An antibody approaching this site on a DUF2789 domain-containing protein has to satisfy two kinds of chemistry at once. A helix presents charged side chains, which are costly to take out of water, while the neighboring loops offer prolines, aromatic rings and backbone groups able to form hydrogen bonds. All structures and binding effects described here come from computation, and none has been measured in a laboratory.

The target sequence: MDTSKHTFSTLFQQLGLAADSDSIEDFIVRYSPLPSEVALQDAPFWSDSQAQFLEEGLEDDSDWAEIIDELDARMRH

The starting antibody Fv: VH: QVQLQESGAGLVKPSETLSLTCGVAGGSGSNDAFSWIRQPPGKGLEWIGEIFAEGVAYYNPSLKSRVTISVDTSKSQFSLKLSSVTAADTAVYYCARERKDDNLKYLIEYWGQGTLVTVSS VL: DIQMTQSPSILSASVGDRVTITCRASQSVRKYKAWYQQKPGKAPTLVIYDTSNLQSGVPSRFSGTESGTEFTLTISSLQPDDFATYYCQQYIRNPKTFGQGTKLEIK

A model of the two together, with the target as the first chain:
């Protein structure tokens, strides 16, 4: 099992999205702020598989939970 | 075929609220977004904002303080309200449907026919 | 906001001509560039997306290319139906922004 710390780049690669720093910043700026009543995994722009990945990454003891929480925090502002 | 039809009052008095509805017919896309765009007579196009079927909306910062976009999925409709209008808000208003790409960018794909709203005493 | 600057503002041409319309973004918009055609009294219609992809139903005489922060719409052999106003657009981020338009007129 990979115990390496995940980054926004590895998260976006796993989501199948462009993962360079400019593309990640463009995404965050584009969709911020998410309304407080909308959970990150429930946002309207995810595919079903992307939403499922995010939900599973938060609910299991996965290595992804920390970076997903960081993305969530970045998208509330 | 996807069809969009704007409706609402064509004449609005200054300081009042412009209110339009777009009916959406045809098509069967999940994950669609819908938008409003305007064009003053003889001038270019300005994106007003967009809304997702779940009710999440994003607005042009230049209009954010005055604009509300809402959706009623049970009626297959979405709407625009623009408050405190002036003559500068006179334009043809278009509703539109956006298509999501693989990088979660939304492209304006289909447009309604447009409706002229005149702001005049 | 990302500003989109088109040139020329007005282009006069004859049926059969090859024409080129250019658009420049004030910052990188990557591939997220589109072209719209608008005839008088009508709504815009999508011609090109992703810089170079033709929308379904658009004739193959339309093409899109890019170099640096500039990108172009080319019509290889003008037809009567092609005389219209053309707008470039970026959709990398909100607000989506359009060029000021290029009116393509019959010479």
């Amino acid at each position: 099992m990979d115990t390496s710390k995940h980054t926004f780049s590895t998260l976006f690669q796993q989501l199948g999205l462009a993962a360079d720093s400019d593309s990640i910043e463009d995404f965050i700026v584009r969709y911020s702020p998410l309304p407080s009543e909308v959970a990150l995994q429930d946002a309207p722009f995810w595919s079903d598989s992307q939403a499922q990945f995010l939900e599973e990454g938060l609910e299991d003891d996965s290595d992804w939970a920390e970076i997903i929480d960081e993305l969530d925090a970045r998208m509330r502002h | 075929q996807v069809q969009l039809q704007e409706s609402g009052a064509g004449l609005v008095k200054p300081s009042e609220t412009l209110s339009l509805t777009c009916g959406v017919a045809g098509g069967s896309g999940s994950n669609d977004a819908f938008s409003w765009i305007r064009q003053p007579p003889g001038k270019g196009l300005e994106w007003i904002g967009e809304i997702f079927a779940e009710g999440v909306a994003y607005y042009n910062p230049s209009l954010k303080s005055r604009v509300t976009i809402s959706v009623d999925t049970s009626k297959s409709q979405f709407s625009l309200k623009l408050s405190s209008v002036t003559a500068a808000d006179t334009a043809v208003y278009y509703c539109a449907r956006e298509r999501k790409d693989d990088n979660l960018k939304y492209l304006i794909e289909y447009w309604g026919q447009g409706t002229l709203v005149t702001v005049s005493s | 906001d990302i500003q989109m600057t088109q040139s020329p503002s007005i282009l006069s041409a004859s049926v059969g001509d090859r024409v080129t319309i250019t658009c420049r973004a004030s910052q990188s918009v990557r591939k997220y560039k589109a072209w719209y055609q608008q005839k008088p009294g009508k709504a815009p219609t999508l011609v090109i997306y992703d810089t170079s992809n033709l929308q379904s139903g658009v004739p193959s005489r339309f093409s899109g290319t890019e170099s640096g922060t500039e990108f172009t719409l080319t019509i290889s052999s003008l037809q009567p139906d092609d005389f219209a106003t053309y707008y470039c657009q970026q959709y990398i981020r909100n607000p989506k922004t359009f060029g000021q338009g290029t009116k393509l007129e019959i010479k």

Antibody residues carry the prefix H: for the heavy chain or L: for the light chain, and unprefixed residues belong to the target. Numbering runs sequentially along each chain. Each variant is made from, and compared with, the working design, meaning the best one so far.

The first mutation is L:p.Lys96Phe in CDR-L3, and predicted binding is much stronger. The lysine holds its positive charge close to that of Arg30, whereas the phenylalanine rests a neutral ring against the arginine. Replacing repulsion with packing probably explains the gain. Elsewhere, L:Arg30 gains a salt bridge to Asp26, and L:Asn94 loses contact with the target's Arg30. This variant becomes the working design.

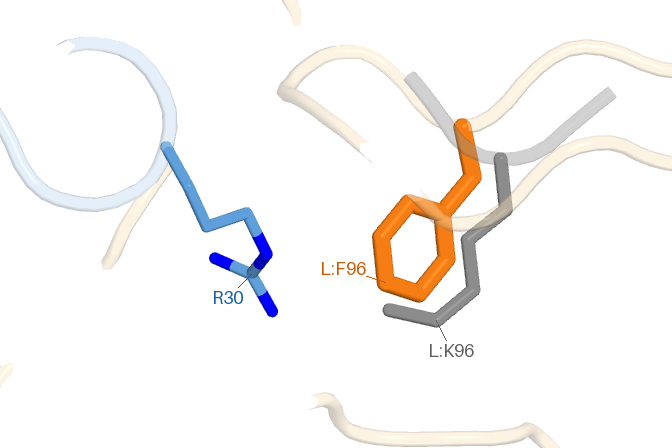
L:p.Lys96Phe beside target Arg30, with the old side chain gray, the new one orange and the target residue blue. Throughout, dashed lines are the polar contacts of just the one model drawn; the text follows the consensus of the predictions, so the two can differ.

L:p.Ile92Arg, in the same loop, leaves predicted binding about the same. Both side chains lie against Asp26, and arginine adds a salt bridge to it. That aspartate already pairs with L:Arg30, so another positive partner may only just repay the cost of shedding water. The isoleucine stays.

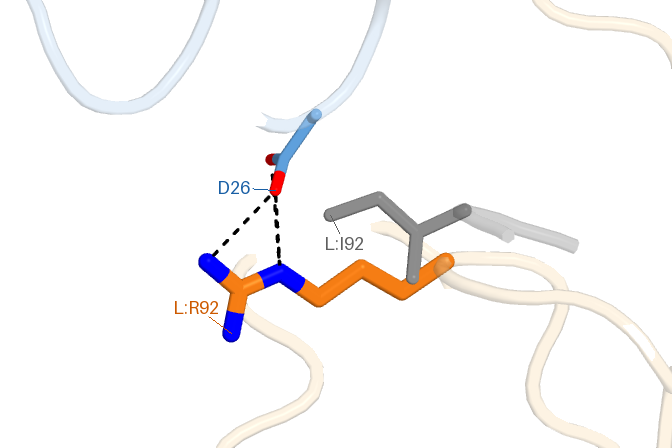
L:p.Ile92Arg beside target Asp26.

In CDR-H2, H:p.Val56Glu is strongly disfavored by the calculation. Valine nestles against Pro35 and Pro44, while glutamate keeps Pro44 and exchanges Pro35 for Val38. None of these nonpolar side chains can compensate a carboxylate, which likely accounts for the penalty. The valine is retained.

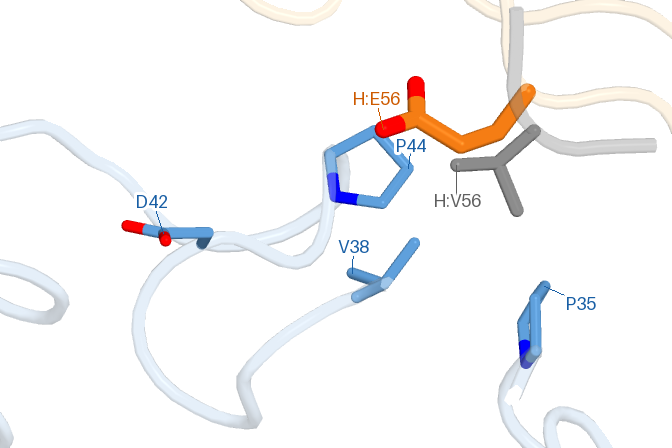
H:p.Val56Glu with target Pro35, Val38, Asp42 and Pro44.

Two positions away, H:p.Glu54Lys is expected to help, and it joins the working design. Both residues touch Pro44, so the direct contact does not explain the difference. A positive charge may suit this acidic target better, although no salt bridge forms with nearby Asp42.

The modelled interface also shifts elsewhere. H:Glu98 pairs with Arg30, while Asp26 gains packing from L:Arg30 and a hydrogen bond from L:Tyr32. In exchange, L:Arg30 lets go of Asp20 and Ser23, and L:Arg93 loses its salt bridge to Asp26.

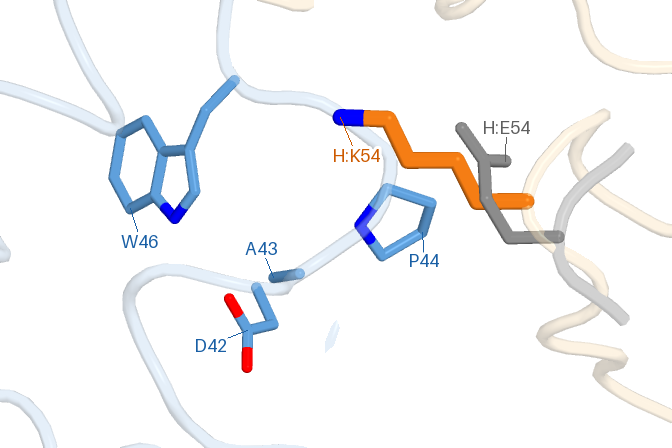
H:p.Glu54Lys with target Asp42, Ala43, Pro44 and Trp46.

With H:p.Lys54Phe at the same position, predicted binding is weaker. The ring gives up the lysine's contact with Pro44 and finds no lasting replacement. Hydrogen bonds from H:Asn31 to the backbone of Pro44 and Trp46 also disappear, as does the H:Glu98 salt bridge. These losses apparently outweigh a restored hydrogen bond from L:Arg30 to Ser23, and the lysine stays.

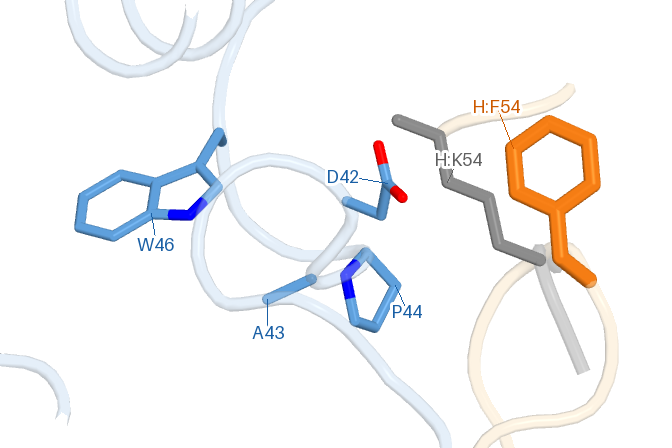
H:p.Lys54Phe with target Asp42, Ala43, Pro44 and Trp46.

H:p.Tyr58Phe, also in CDR-H2, is favored by the calculation and is carried forward. Tyrosine touches Tyr31 and hydrogen-bonds to its backbone. Phenylalanine cannot make that bond, but it keeps the packing and extends it to Leu34 and Pro35. Removing the hydroxyl may let the ring settle more fully onto this nonpolar patch. The gain comes despite the loss of the salt bridge between H:Glu98 and Arg30.

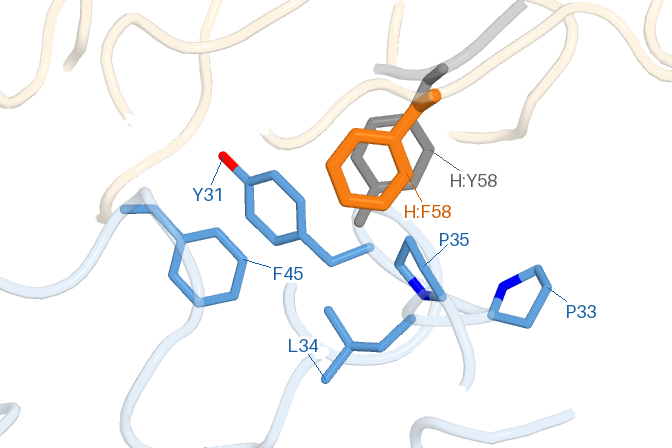
H:p.Tyr58Phe with target Tyr31, Pro33, Leu34, Pro35 and Phe45.

In CDR-H3, H:p.Tyr106Leu is expected to hurt and is set aside. The tyrosine only grazes Arg30, Tyr31 and Phe45, whereas leucine sits more firmly against Tyr31, and both H:Phe52 and H:Lys100 gain contacts with Phe45. H:Asn31 does lose its hydrogen bond to the Pro44 backbone, but the contacts offer no clear explanation overall.

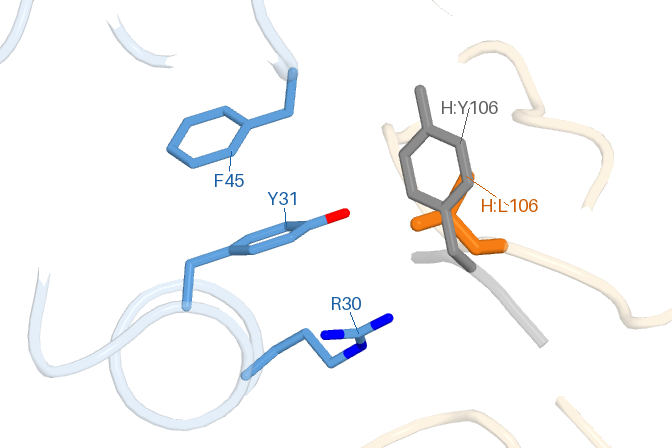
H:p.Tyr106Leu with target Arg30, Tyr31 and Phe45.

H:p.Phe58Val makes predicted binding much weaker. Where the ring spans Tyr31, Leu34 and Pro35, valine has no consistent contact, presumably because it is too short. Its neighbors suffer too: H:Phe52 loses Tyr31, and H:Val56 loses Pro35 and Val38. This suggests that the three CDR-H2 side chains work as one surface. The phenylalanine remains.

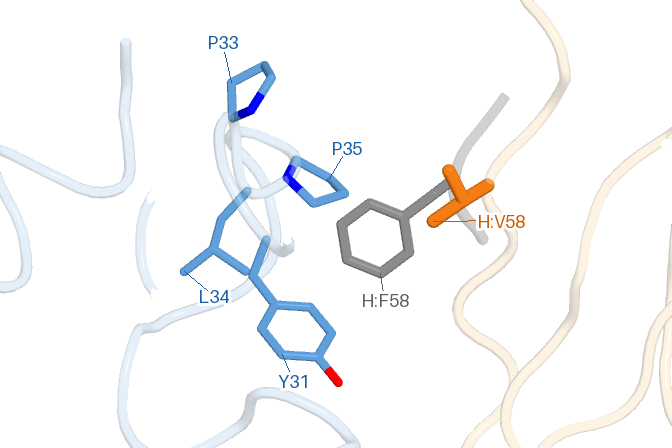
H:p.Phe58Val with target Tyr31, Pro33, Leu34 and Pro35.

Back in the light chain, L:p.Phe96Ile is disfavored by the calculation and is not kept. Isoleucine only brushes Arg30, which the ring meets closely. H:Lys105 gains a hydrogen bond to the Asp26 backbone, but L:Ile92 loses Arg30 and H:Phe52 loses Tyr31. Being nonpolar seems insufficient here, perhaps because a flat aromatic face suits arginine's guanidinium group better than a branched chain does.

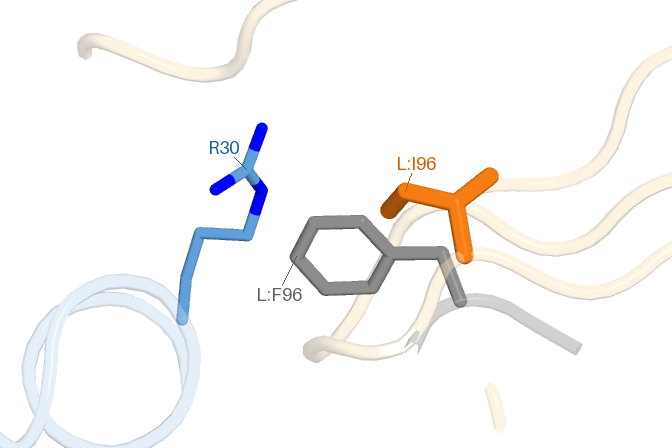
L:p.Phe96Ile beside target Arg30.

H:p.Tyr106Trp weakens predicted binding, so the tyrosine stays. In place of the tyrosine's glancing contacts, tryptophan presses against Tyr31 and hydrogen-bonds to it. However, H:Asn31 loses its bonds to the Pro44 and Trp46 backbone, and H:Phe58 loses Pro35. As with leucine, closer contact with Tyr31 may come at the expense of the fit elsewhere.

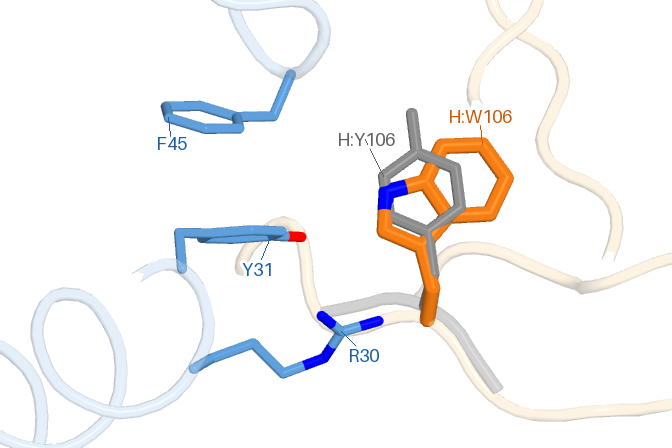
H:p.Tyr106Trp with target Arg30, Tyr31 and Phe45.

H:p.Phe52Gly, in CDR-H2, is expected to hurt greatly and is dropped. Phenylalanine bridges Tyr31 and Pro44, while glycine, with no side chain, scarcely reaches Pro44. The H:Asn31 hydrogen bonds are lost again. New contacts from H:Lys100 to the Phe45 backbone and from H:Tyr106 to Tyr31 seem unable to make up for the missing ring.

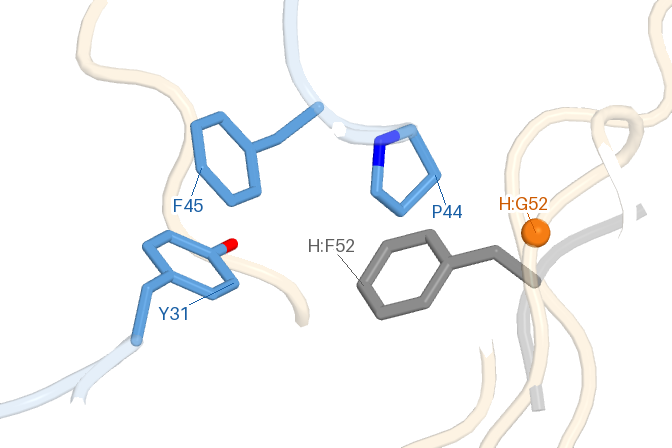
H:p.Phe52Gly with target Tyr31, Pro44 and Phe45.

L:p.Ile92Tyr is roughly neutral in the calculation. In the working design, isoleucine touches Asp26 and Arg30. Tyrosine adds a hydrogen bond to Asp26 and trades Arg30 for Val29. Meanwhile, H:Lys105 gains a bond to the Asp26 backbone, and H:Phe52 loses Tyr31. The gains and losses plausibly cancel, and the isoleucine is retained.

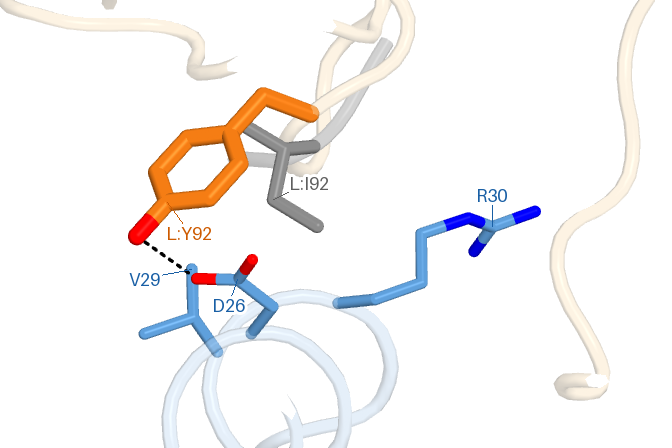
L:p.Ile92Tyr with target Asp26, Val29 and Arg30.

With H:p.Lys105Arg in CDR-H3, predicted binding is essentially unchanged. Lysine lies against Asp26, whereas arginine hydrogen-bonds to that residue's backbone and leans on Arg30. This brings two positive charges together, and L:Ile92 loses its contacts with Asp26 and Arg30, which may offset the new bond. The lysine stays.

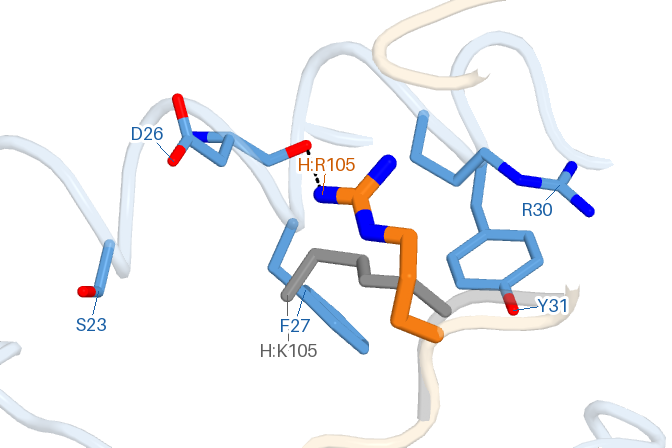
H:p.Lys105Arg with target Ser23, Asp26, Phe27, Arg30 and Tyr31.

L:p.Phe96Trp is expected neither to help nor to hurt. Tryptophan rests against Arg30 as phenylalanine does, consistent with an aromatic face being what matters and extra bulk adding little. The working design keeps phenylalanine.

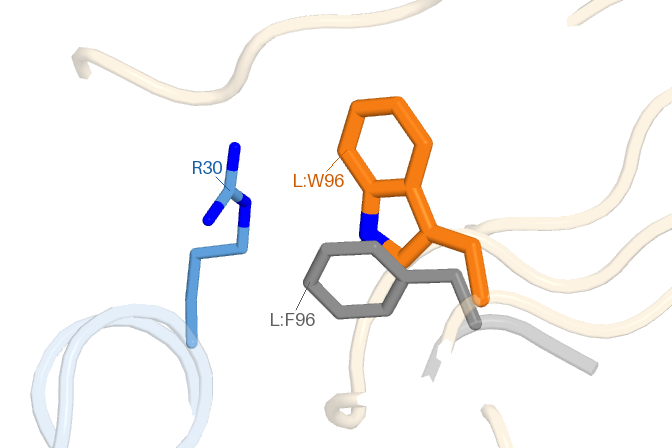
L:p.Phe96Trp beside target Arg30.

H:p.Phe52Val is strongly disfavored by the calculation and is not adopted. Valine keeps contact with Pro44 but misses Tyr31. The H:Asn31 hydrogen bonds and the contact between H:Phe58 and Pro35 also go, although H:Lys100 gains a bond to the Phe45 backbone and H:Tyr106 closes on Tyr31 and Phe45. Together with the glycine result, this suggests that the position needs enough reach to cover both Tyr31 and Pro44.

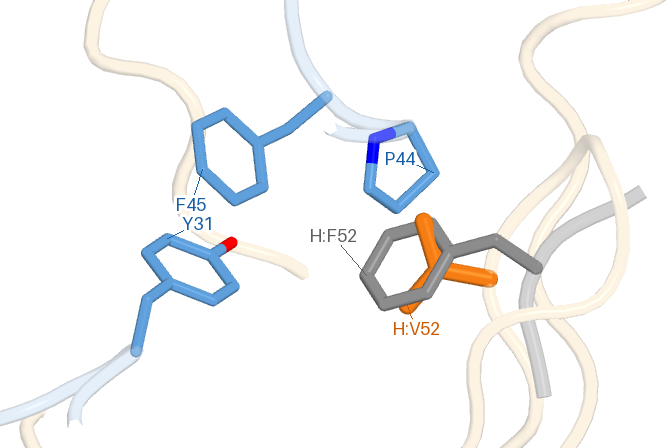
H:p.Phe52Val with target Tyr31, Pro44 and Phe45.

The best design overall carries L:p.Lys96Phe + H:p.Glu54Lys + H:p.Tyr58Phe. Its predicted binding is much stronger than that of the starting antibody, and its interface is modelled with confidence.

The final sequence: VH: QVQLQESGAGLVKPSETLSLTCGVAGGSGSNDAFSWIRQPPGKGLEWIGEIFAKGVAFYNPSLKSRVTISVDTSKSQFSLKLSSVTAADTAVYYCARERKDDNLKYLIEYWGQGTLVTVSS VL: DIQMTQSPSILSASVGDRVTITCRASQSVRKYKAWYQQKPGKAPTLVIYDTSNLQSGVPSRFSGTESGTEFTLTISSLQPDDFATYYCQQYIRNPFTFGQGTKLEIK

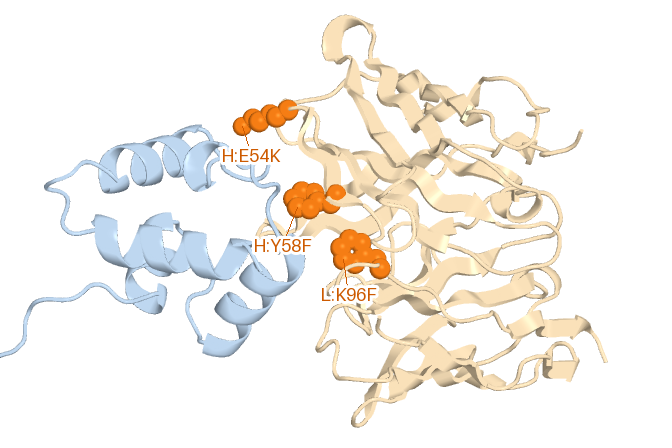
The final complex, with the target pale blue, the antibody pale orange and the side chains that differ from the start shown as orange spheres.

Against this target, the predictions favor a nonpolar CDR-H2 surface over Tyr31, Leu34, Pro35, Val38 and Pro44, built from H:Phe52, H:Val56 and H:Phe58. Beside it, H:Lys54 is preferred to glutamate or phenylalanine. On the helix, Arg30 is best met by an aromatic ring at L:96, either phenylalanine or tryptophan, alongside a salt bridge from H:Glu50.

Other modelled contacts include H:Leu104 among Leu17, Phe27, Phe45 and Trp46, the H:Asn31 bonds to the target backbone, and the polar contacts of L:Arg30 and L:Tyr32 with Asp26. No variant tests these positions or H:Glu50 directly.

The calculations argue against small side chains at H:52 or H:58, a carboxylate at H:56, and lysine or isoleucine at L:96. They also prefer tyrosine to leucine or tryptophan at H:106, despite its light contact. Extra polar bonds from L:92 or H:105 bring no predicted gain, so the favored course is to preserve the CDR-H2 packing and give Arg30 an aromatic neighbor.